Researcher: A phenylalanine on one of the target's helices sits between two helices of our minibinder, with a tyrosine and another phenylalanine beside it. The target is a response regulator transcription factor from Yersinia, and the binder has 94 residues.

The target sequence is: MYNIIIFSGCGLMRFSLKKIATEVISKDTLPTVISEIIVSSEFNDFMDLLIQKNNVICVFDVDNISIKNQEKVFSLIRARFSESSLMVLWKGSELGFYHNFLQSNTASLLSKSVTMCEISNKLHDLIKIKNKIKESKDTSKTRDKTIAIHGLTQRQSQVLKFIMLGMNNKEIARKLGISDKTVSAHRTNIYDKYNVKNAIGLYYKVNEAMLH

The starting binder is: SEEEEFGQKFEEMLNAASEAYLQGDPKFEKMFEELIKYVEEFLKKVKEAGGNEEAVEIFEVMIKLIKESAEEIKKKYEKAKKYFGLTDEDLENN

A model of the two together, with the target as the first chain:
Amino acid sequence: MYNIIIFSGCGLMRFSLKKIATEVISKDTLPTVISEIIVSSEFNDFMDLLIQKNNVICVFDVDNISIKNQEKVFSLIRARFSESSLMVLWKGSELGFYHNFLQSNTASLLSKSVTMCEISNKLHDLIKIKNKIKESKDTSKTRDKTIAIHGLTQRQSQVLKFIMLGMNNKEIARKLGISDKTVSAHRTNIYDKYNVKNAIGLYYKVNEAMLH
Amino acid sequence: SEEEEFGQKFEEMLNAASEAYLQGDPKFEKMFEELIKYVEEFLKKVKEAGGNEEAVEIFEVMIKLIKESAEEIKKKYEKAKKYFGLTDEDLENN
Repeated sequence: MYNIIIFSGCGLMRFSLKKIATEVISKDTLPTVISEIIVSSEFNDFMDLLIQKNNVICVFDVDNISIKNQEKVFSLIRARFSESSLMVLWKGSELGFYHNFLQSNTASLLSKSVTMCEISNKLHDLIKIKNKIKESKDTSKTRDKTIAIHGLTQRQSQVLKFIMLGMNNKEIARKLGISDKTVSAHRTNIYDKYNVKNAIGLYYKVNEAMLH
Repeated sequence: SEEEEFGQKFEEMLNAASEAYLQGDPKFEKMFEELIKYVEEFLKKVKEAGGNEEAVEIFEVMIKLIKESAEEIKKKYEKAKKYFGLTDEDLENN
């Protein structure tokens, strides 16, 4: 169960974001992922919520918050949660490279000039990511979805399953009754389809949540 | 402009390092180290040119956040490496 925690120094923005969050939750079939929407107008109260709550999706309006205090939030989210737990709303800056940096290091960075529809879509995406993580702990359903995404052959799908279980070529070959060389060829084809270099890259693409 | 060149190079280096990590390429660690050095060198130039306190603080925050991200990624990579029973040698040739 996740709490949506919304911080903005602007009352109109807080109202709009709460309305968007409520609408996203009510429209979707994700009834067990979100427990509460909490809105904060005071930065210190917001920080206290991030320290106290165990599972969050955070919407952070950085306007009129010092760079130092913004850093505190980013560091806390990274230390206690994941980048998929943070959406940042930003009016922009003269320092365009900081914008690019934030885009690369948060799950969602949105200009405050974007439409409410765009904010709604991004929030929905973050909730889906958290629901997908919950579903991946229910292994059978997640495994089937992962196998189907990249158009693997039936044999490649079998090899993928054993790779994810940590089996080496010899063990996979024994399980499938094929040669080590044939397993290696299947691995190479799977890596190419996922655009990865090795089993570590494949693991990131298939089930990133298993490494937390 | 110098700022524009920095922004373009920064984005290029960050994207390359992130892509290497996502592909499982062990080179990602060195690529993040090079990125950090690049930002630190540019910060030095900003300080020497009499850059304002706000600009310096932004670069210092960026360096801190990149270092934290790189360390987190390194920990995740080491966990995955242990899970698959892979050595550094295995990863360099596969």

Modeller: That is target F97, which forms an aromatic patch with Y98 and F101 against binder helices 1 and 3. A second patch, around target I200, meets the end of helix 3, the following loop and helix 4. All the structures and binding effects we discuss are computed, and none is measured. Each variant is compared with the parent, meaning the best design so far.

Researcher: What about K81A with N94S? Binder K81, in helix 3, rests on target I200, while the terminal N94 grazes target K197 and N198.

Modeller: Computed binding goes down, so the parent stays. The variant has no reliable placement on the target. Alanine may lose the nonpolar contact that lysine's long stem makes with I200, but the two substitutions cannot be judged separately.

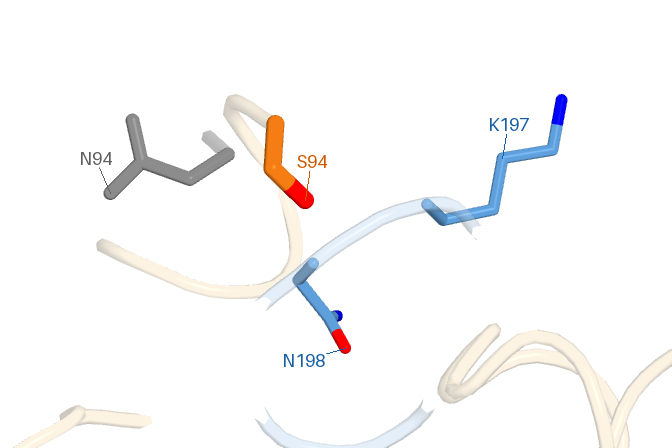
N94S beside target K197 and N198, with the old side chain gray, the new one orange and target residues blue. The close-ups each come from a single predicted structure, whose polar contacts are dashed; the text goes by what most predictions agree on, which may be fewer bonds.

Researcher: And E57M with L91F? E57, in helix 3, touches target I67 and hydrogen-bonds to the backbone of K68. Binder L91, in helix 4, lies against target N198 and I200.

Modeller: This is a far poorer predicted binder, and its position is uncertain. Methionine cannot keep glutamate's polar bonding, and phenylalanine may crowd the I200 patch. Either could be responsible.

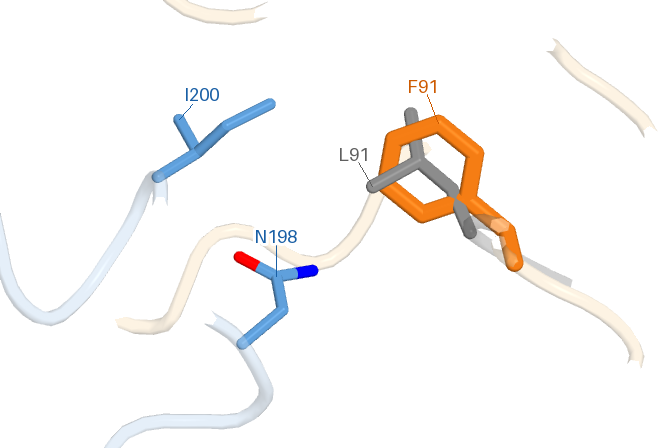
L91F near target N198 and I200, with the variant overlaid on the parent's pose.

Researcher: In helix 1, F10 leans on target F101. What does F10M do?

Modeller: The modelled interaction gets stronger, and this becomes the parent. M10 still meets F101, and binder L14 now reaches that ring too. A flexible hydrophobic chain probably lets the helix settle more comfortably than a rigid ring does.

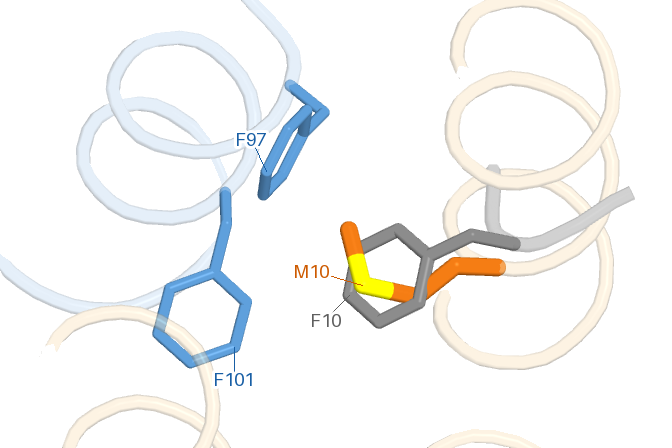
F10M with target F97 and F101.

Researcher: How does E57H fare alone? In this parent, E57 lies against target K68.

Modeller: Computed binding goes down sharply, with no dependable pose to inspect. Glutamate's negative charge may suit the neighbouring lysine, and both histidine and the earlier methionine lack it. This time the loss can be assigned to position 57.

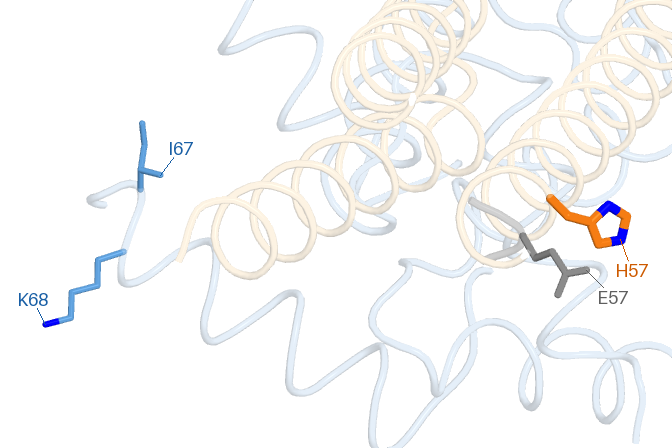
E57H with target I67 and K68.

Researcher: What about E11A and E19F, both in helix 1? E11 only brushes target S104, and E19 only brushes target N195.

Modeller: The variant is a better predicted binder, so both carry forward. A11 sits against target N100, while F19 remains at the fringe of N195. The backbone of binder G7 now hydrogen-bonds to N100, and target S104 gains contact with binder L14 and a hydrogen bond from N15. The small alanine may let the helix approach more closely, though a contribution from F19 cannot be excluded.

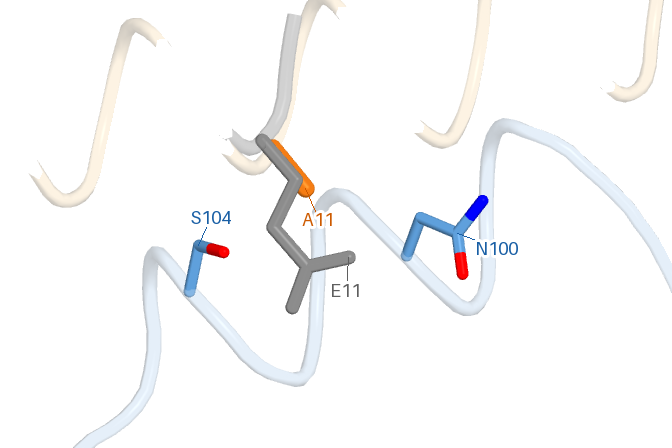
E11A with target N100 and S104.

Researcher: L22, late in helix 1, makes glancing contact with target V196, G201 and Y204. What happens with L22T?

Modeller: Computed binding is about the same, and the parent keeps leucine. Threonine skims the same residues, which suggests that this side chain contributes little to the interface.

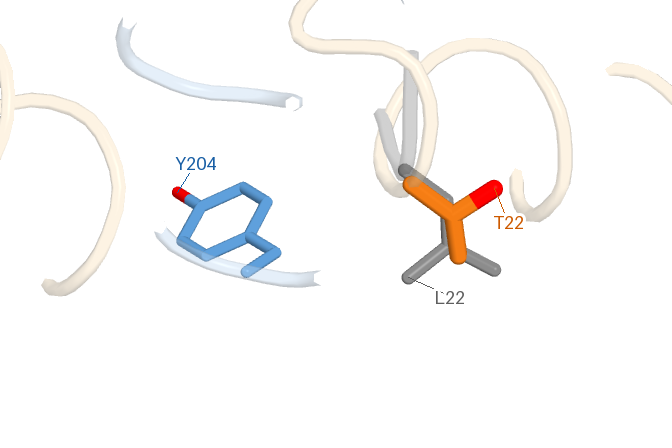
L22T beside target Y204.

Researcher: And F6I, where the helix 1 phenylalanine meets target F97?

Modeller: The modelled interaction gets weaker. I6 has no consistent target contact, binder G7 and A11 lose their hold on target N100, and binder M10 loses target F101. The shorter, branched side chain probably cannot reach F97, loosening this whole stretch of helix.

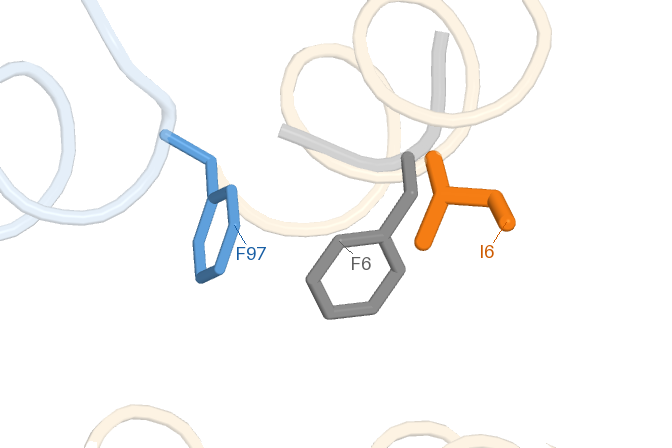
F6I beside target F97.

Researcher: Binder F59 also touches target F97, from helix 3. How does F59L compare?

Modeller: Computed binding goes up, and L59 joins the parent. Leucine keeps the F97 contact, while binder M10 adds target N100 and binder E54 reaches target L95. A smaller hydrophobic residue here may give both helices room to seat around the patch.

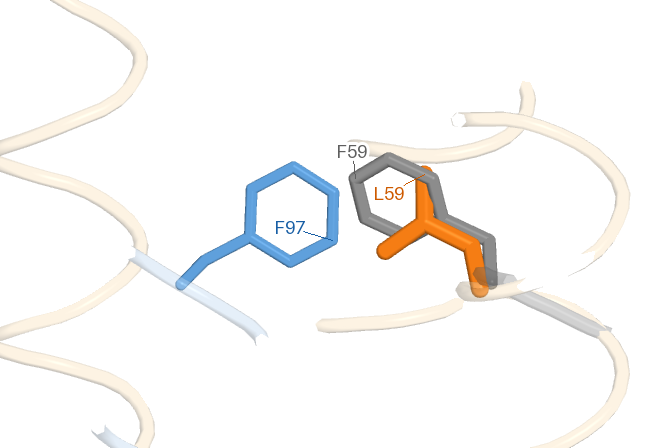
F59L beside target F97.

Researcher: What about Q23E? Q23, at the end of helix 1, hydrogen-bonds to the backbone of target N195. It also lies against target K197, and their backbones share a hydrogen bond.

Modeller: The modelled interaction is essentially unchanged, so Q23 stays. E23 keeps the K197 contacts but loses the N195 bond, and elsewhere binder S69 bonds to target R78. The backbone pairing, which either residue can supply, may matter more than the side chain.

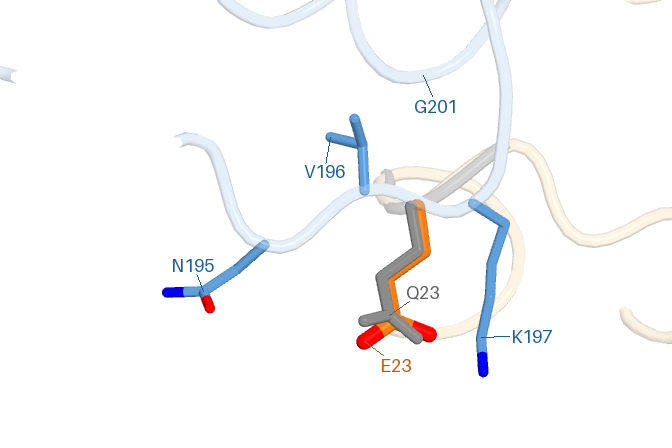
Q23E among target N195, V196, K197 and G201.

Researcher: Take G7I with M62V. G7, in helix 1, bonds through its backbone to target N100, and M62, in helix 3, spans target F97, Y98 and F101.

Modeller: The modelled interaction gets much weaker. I7 touches F97 but loses the N100 bond, and V62 no longer reaches Y98. Binder E3 comes off F97 and binder M10 off N100 and F101, although binder Y83 gains packing against target M164. Added bulk at 7 may push helix 1 away, while valine may underfill the patch. Their shares of the loss are unknown.

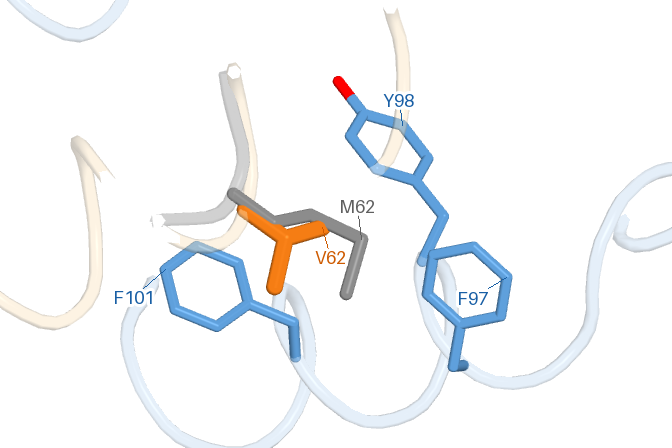
M62V with target F97, Y98 and F101.

Researcher: What of I58F with E68D, both in helix 3? I58 contacts target I67 and Y98. E68 sits near the like-charged target E71, hydrogen-bonds to S75 and forms a salt bridge with R78.

Modeller: That pair makes a much poorer predicted binder. F58 adds target L95 and F97, but D68 loses S75 and R78 while staying near E71. Binder M10, L14 and Y21 also lose contacts with target F101, S104 and Y204, respectively. The ring may displace the binder, or aspartate may be too short for glutamate's partners, or both.

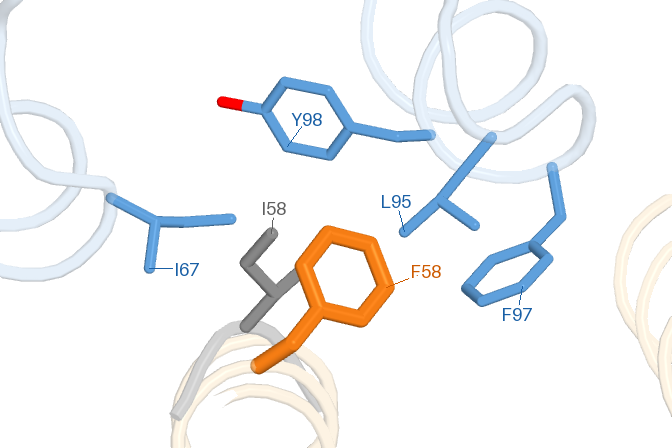
I58F with target I67, L95, F97 and Y98.

Researcher: And F6L with V61Y? F6 rests on target F97, and V61, in helix 3, on target I67 and E71.

Modeller: Computed binding goes down steeply, and the binder cannot be placed with confidence. Leucine may fail to replace the ring at 6, as isoleucine does, and tyrosine may be too large for valine's space.

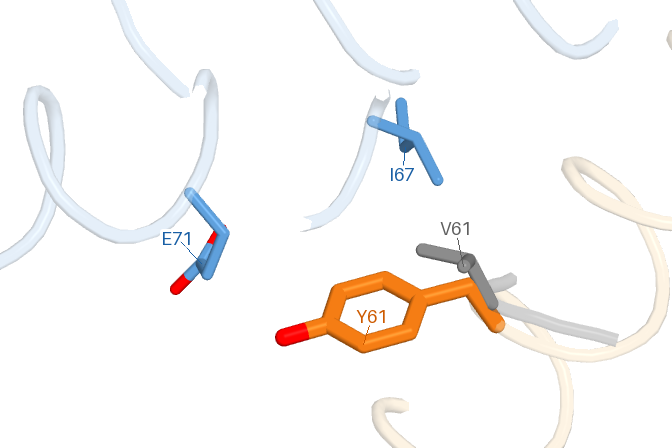
V61Y with target I67 and E71.

Researcher: How about Q23N with K64H? Q23 has its contacts with target N195 and K197, and K64, in helix 3, forms a salt bridge with target E71.

Modeller: Computed binding holds roughly level, and the parent is retained. N23 keeps only the backbone bond to K197. H64 touches and hydrogen-bonds to E71, and binder E68 is no longer close to that like charge. These changes may offset the lost salt bridge.

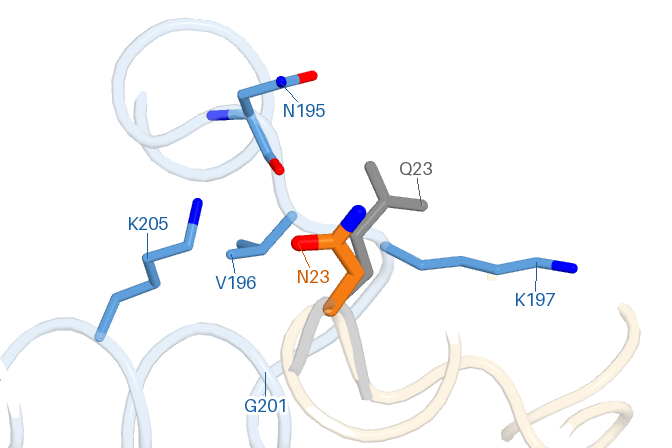
Q23N among target N195, V196, K197, G201 and K205.

Researcher: Y83, late in helix 3, lies on target L165 and G166 and hydrogen-bonds to the backbones of M164 and L165. What does Y83F do?

Modeller: It makes no clear difference to the modelled interaction, so Y83 stays. F83 keeps the packing without the hydrogen bonds. The hydroxyl apparently adds little, perhaps because water can satisfy the same backbone groups.

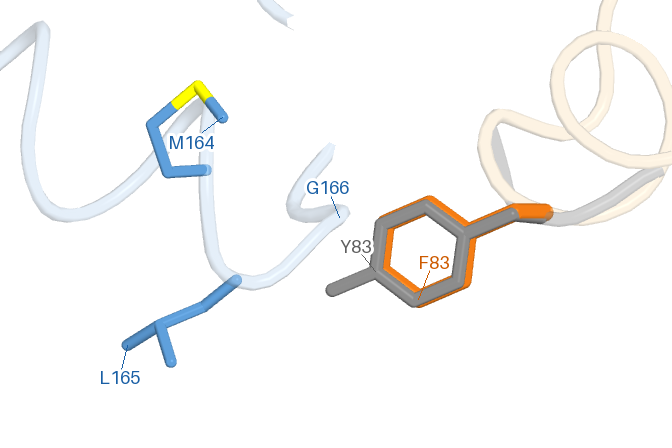
Y83F with target M164, L165 and G166.

Researcher: What about E54A with L59K in helix 3? E54 touches target L95, and L59 touches target F97.

Modeller: The result is a far poorer predicted binder with no trustworthy pose. Burying lysine's charge against F97 is a plausible cost, since phenylalanine and leucine are both accommodated there. Losing the L95 contact could also contribute.

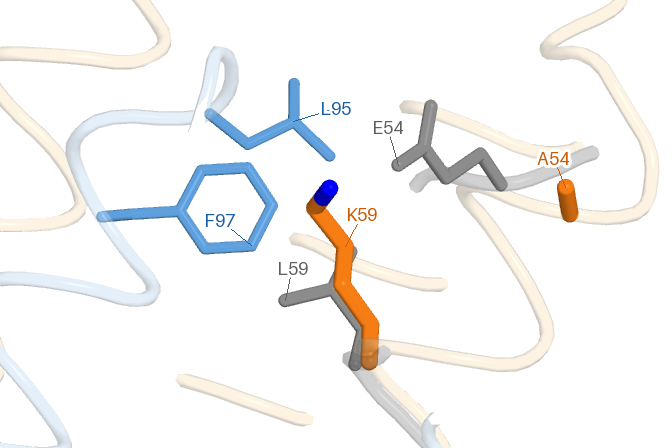
E54A and L59K near target L95 and F97, with the variant overlaid on the parent's pose.

Researcher: Binder M10 lies across target N100 and F101. How does M10T fare?

Modeller: With threonine, the modelled interaction gets weaker. T10 makes no lasting contact with the target. It is probably too short and polar to fill the space that methionine occupies.

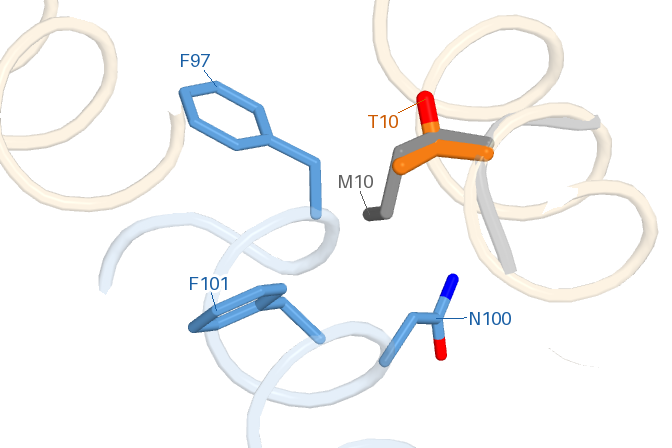
M10T with target F97, N100 and F101.

Researcher: And E54R with I73K, both in helix 3? E54 touches target L95, while I73 has no regular partner on the target.

Modeller: Computed binding goes up, and both substitutions enter the parent. R54 trades the L95 contact for a salt bridge with target E94, while K73 remains without a steady contact. The new charge pair is the likeliest explanation, but no variant isolates it.

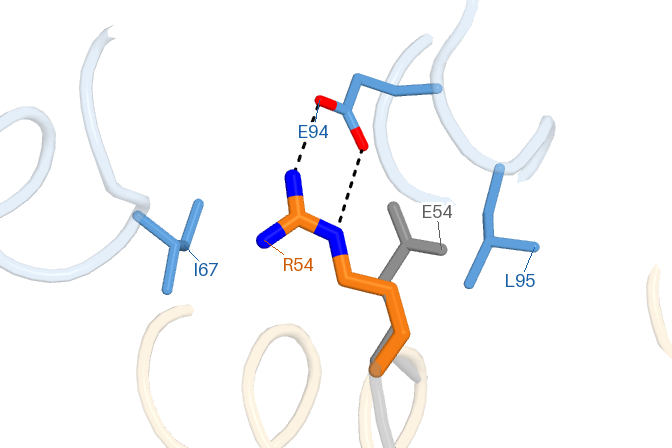
E54R with target I67, E94 and L95.

Researcher: What about M10Q with E68K? M10 contacts target N100 and F101, and E68 hydrogen-bonds to target S75 near E71.

Modeller: The modelled interaction gets far weaker, leaving no reliable structure to explain it. Glutamine is about as long as methionine, but its polar amide may suit F101 poorly. Lysine might be attracted to E71, yet it could be repelled by target R78.

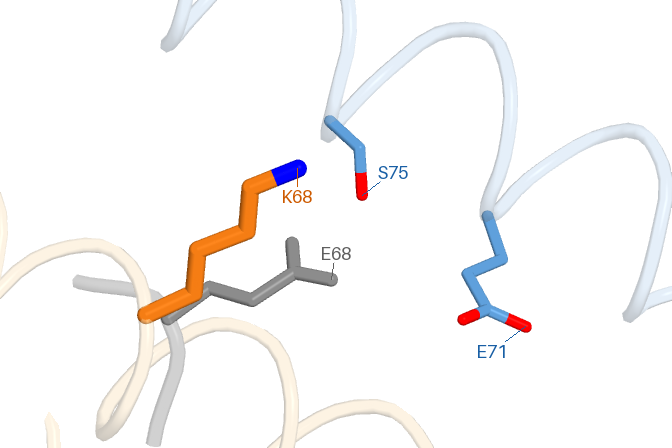
E68K near target E71 and S75, with the variant overlaid on the parent's pose.

Researcher: Which design comes out best overall?

Modeller: The one carrying F10M, E11A, E19F, E54R, F59L and I73K. It is a far better predicted binder than the start, and its interface is modelled with confidence.

Its sequence is: SEEEEFGQKMAEMLNAASFAYLQGDPKFEKMFEELIKYVEEFLKKVKEAGGNERAVEILEVMIKLIKESAEEKKKKYEKAKKYFGLTDEDLENN

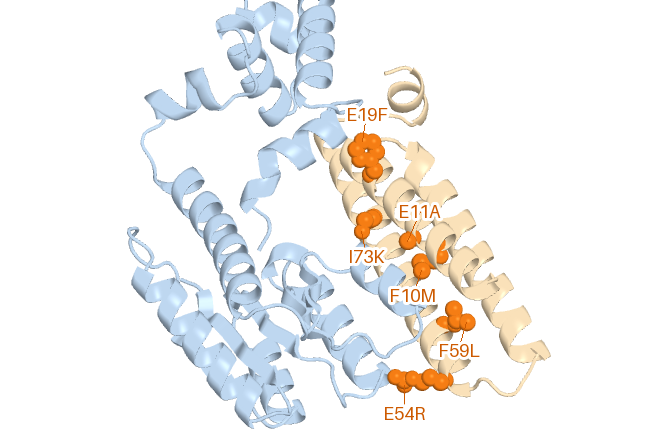
The whole final complex, with the target pale blue, the binder pale orange and side chains that differ from the start as orange spheres.

Researcher: So what does this target want from a binder?

Modeller: The predictions favor closely fitted hydrophobic side chains around target F97, Y98 and F101. Single substitutions support an aromatic ring at binder position 6, methionine at 10 and leucine at 59. Paired substitutions suggest, less firmly, small residues at 7 and 11, methionine at 62, and moderate aliphatic residues at 58 and 61.

Around that patch they favor binder E57 near target K68 and, more tentatively, binder R54 opposite target E94 and binder E68 near target S75 and R78. At the second patch, binder Y77, A80, K81, F84, L86 and L91 cover target I200, though none is varied alone. Binder positions 22, 23, 64 and 83 tolerate the substitutions tried.

The predictions argue against shortening the side chains at 6 and 10 to branched ones or giving up the acid at 57. It is probably also best to avoid polar or charged groups against the target's aromatic rings, and extra bulk where the helices approach it closely.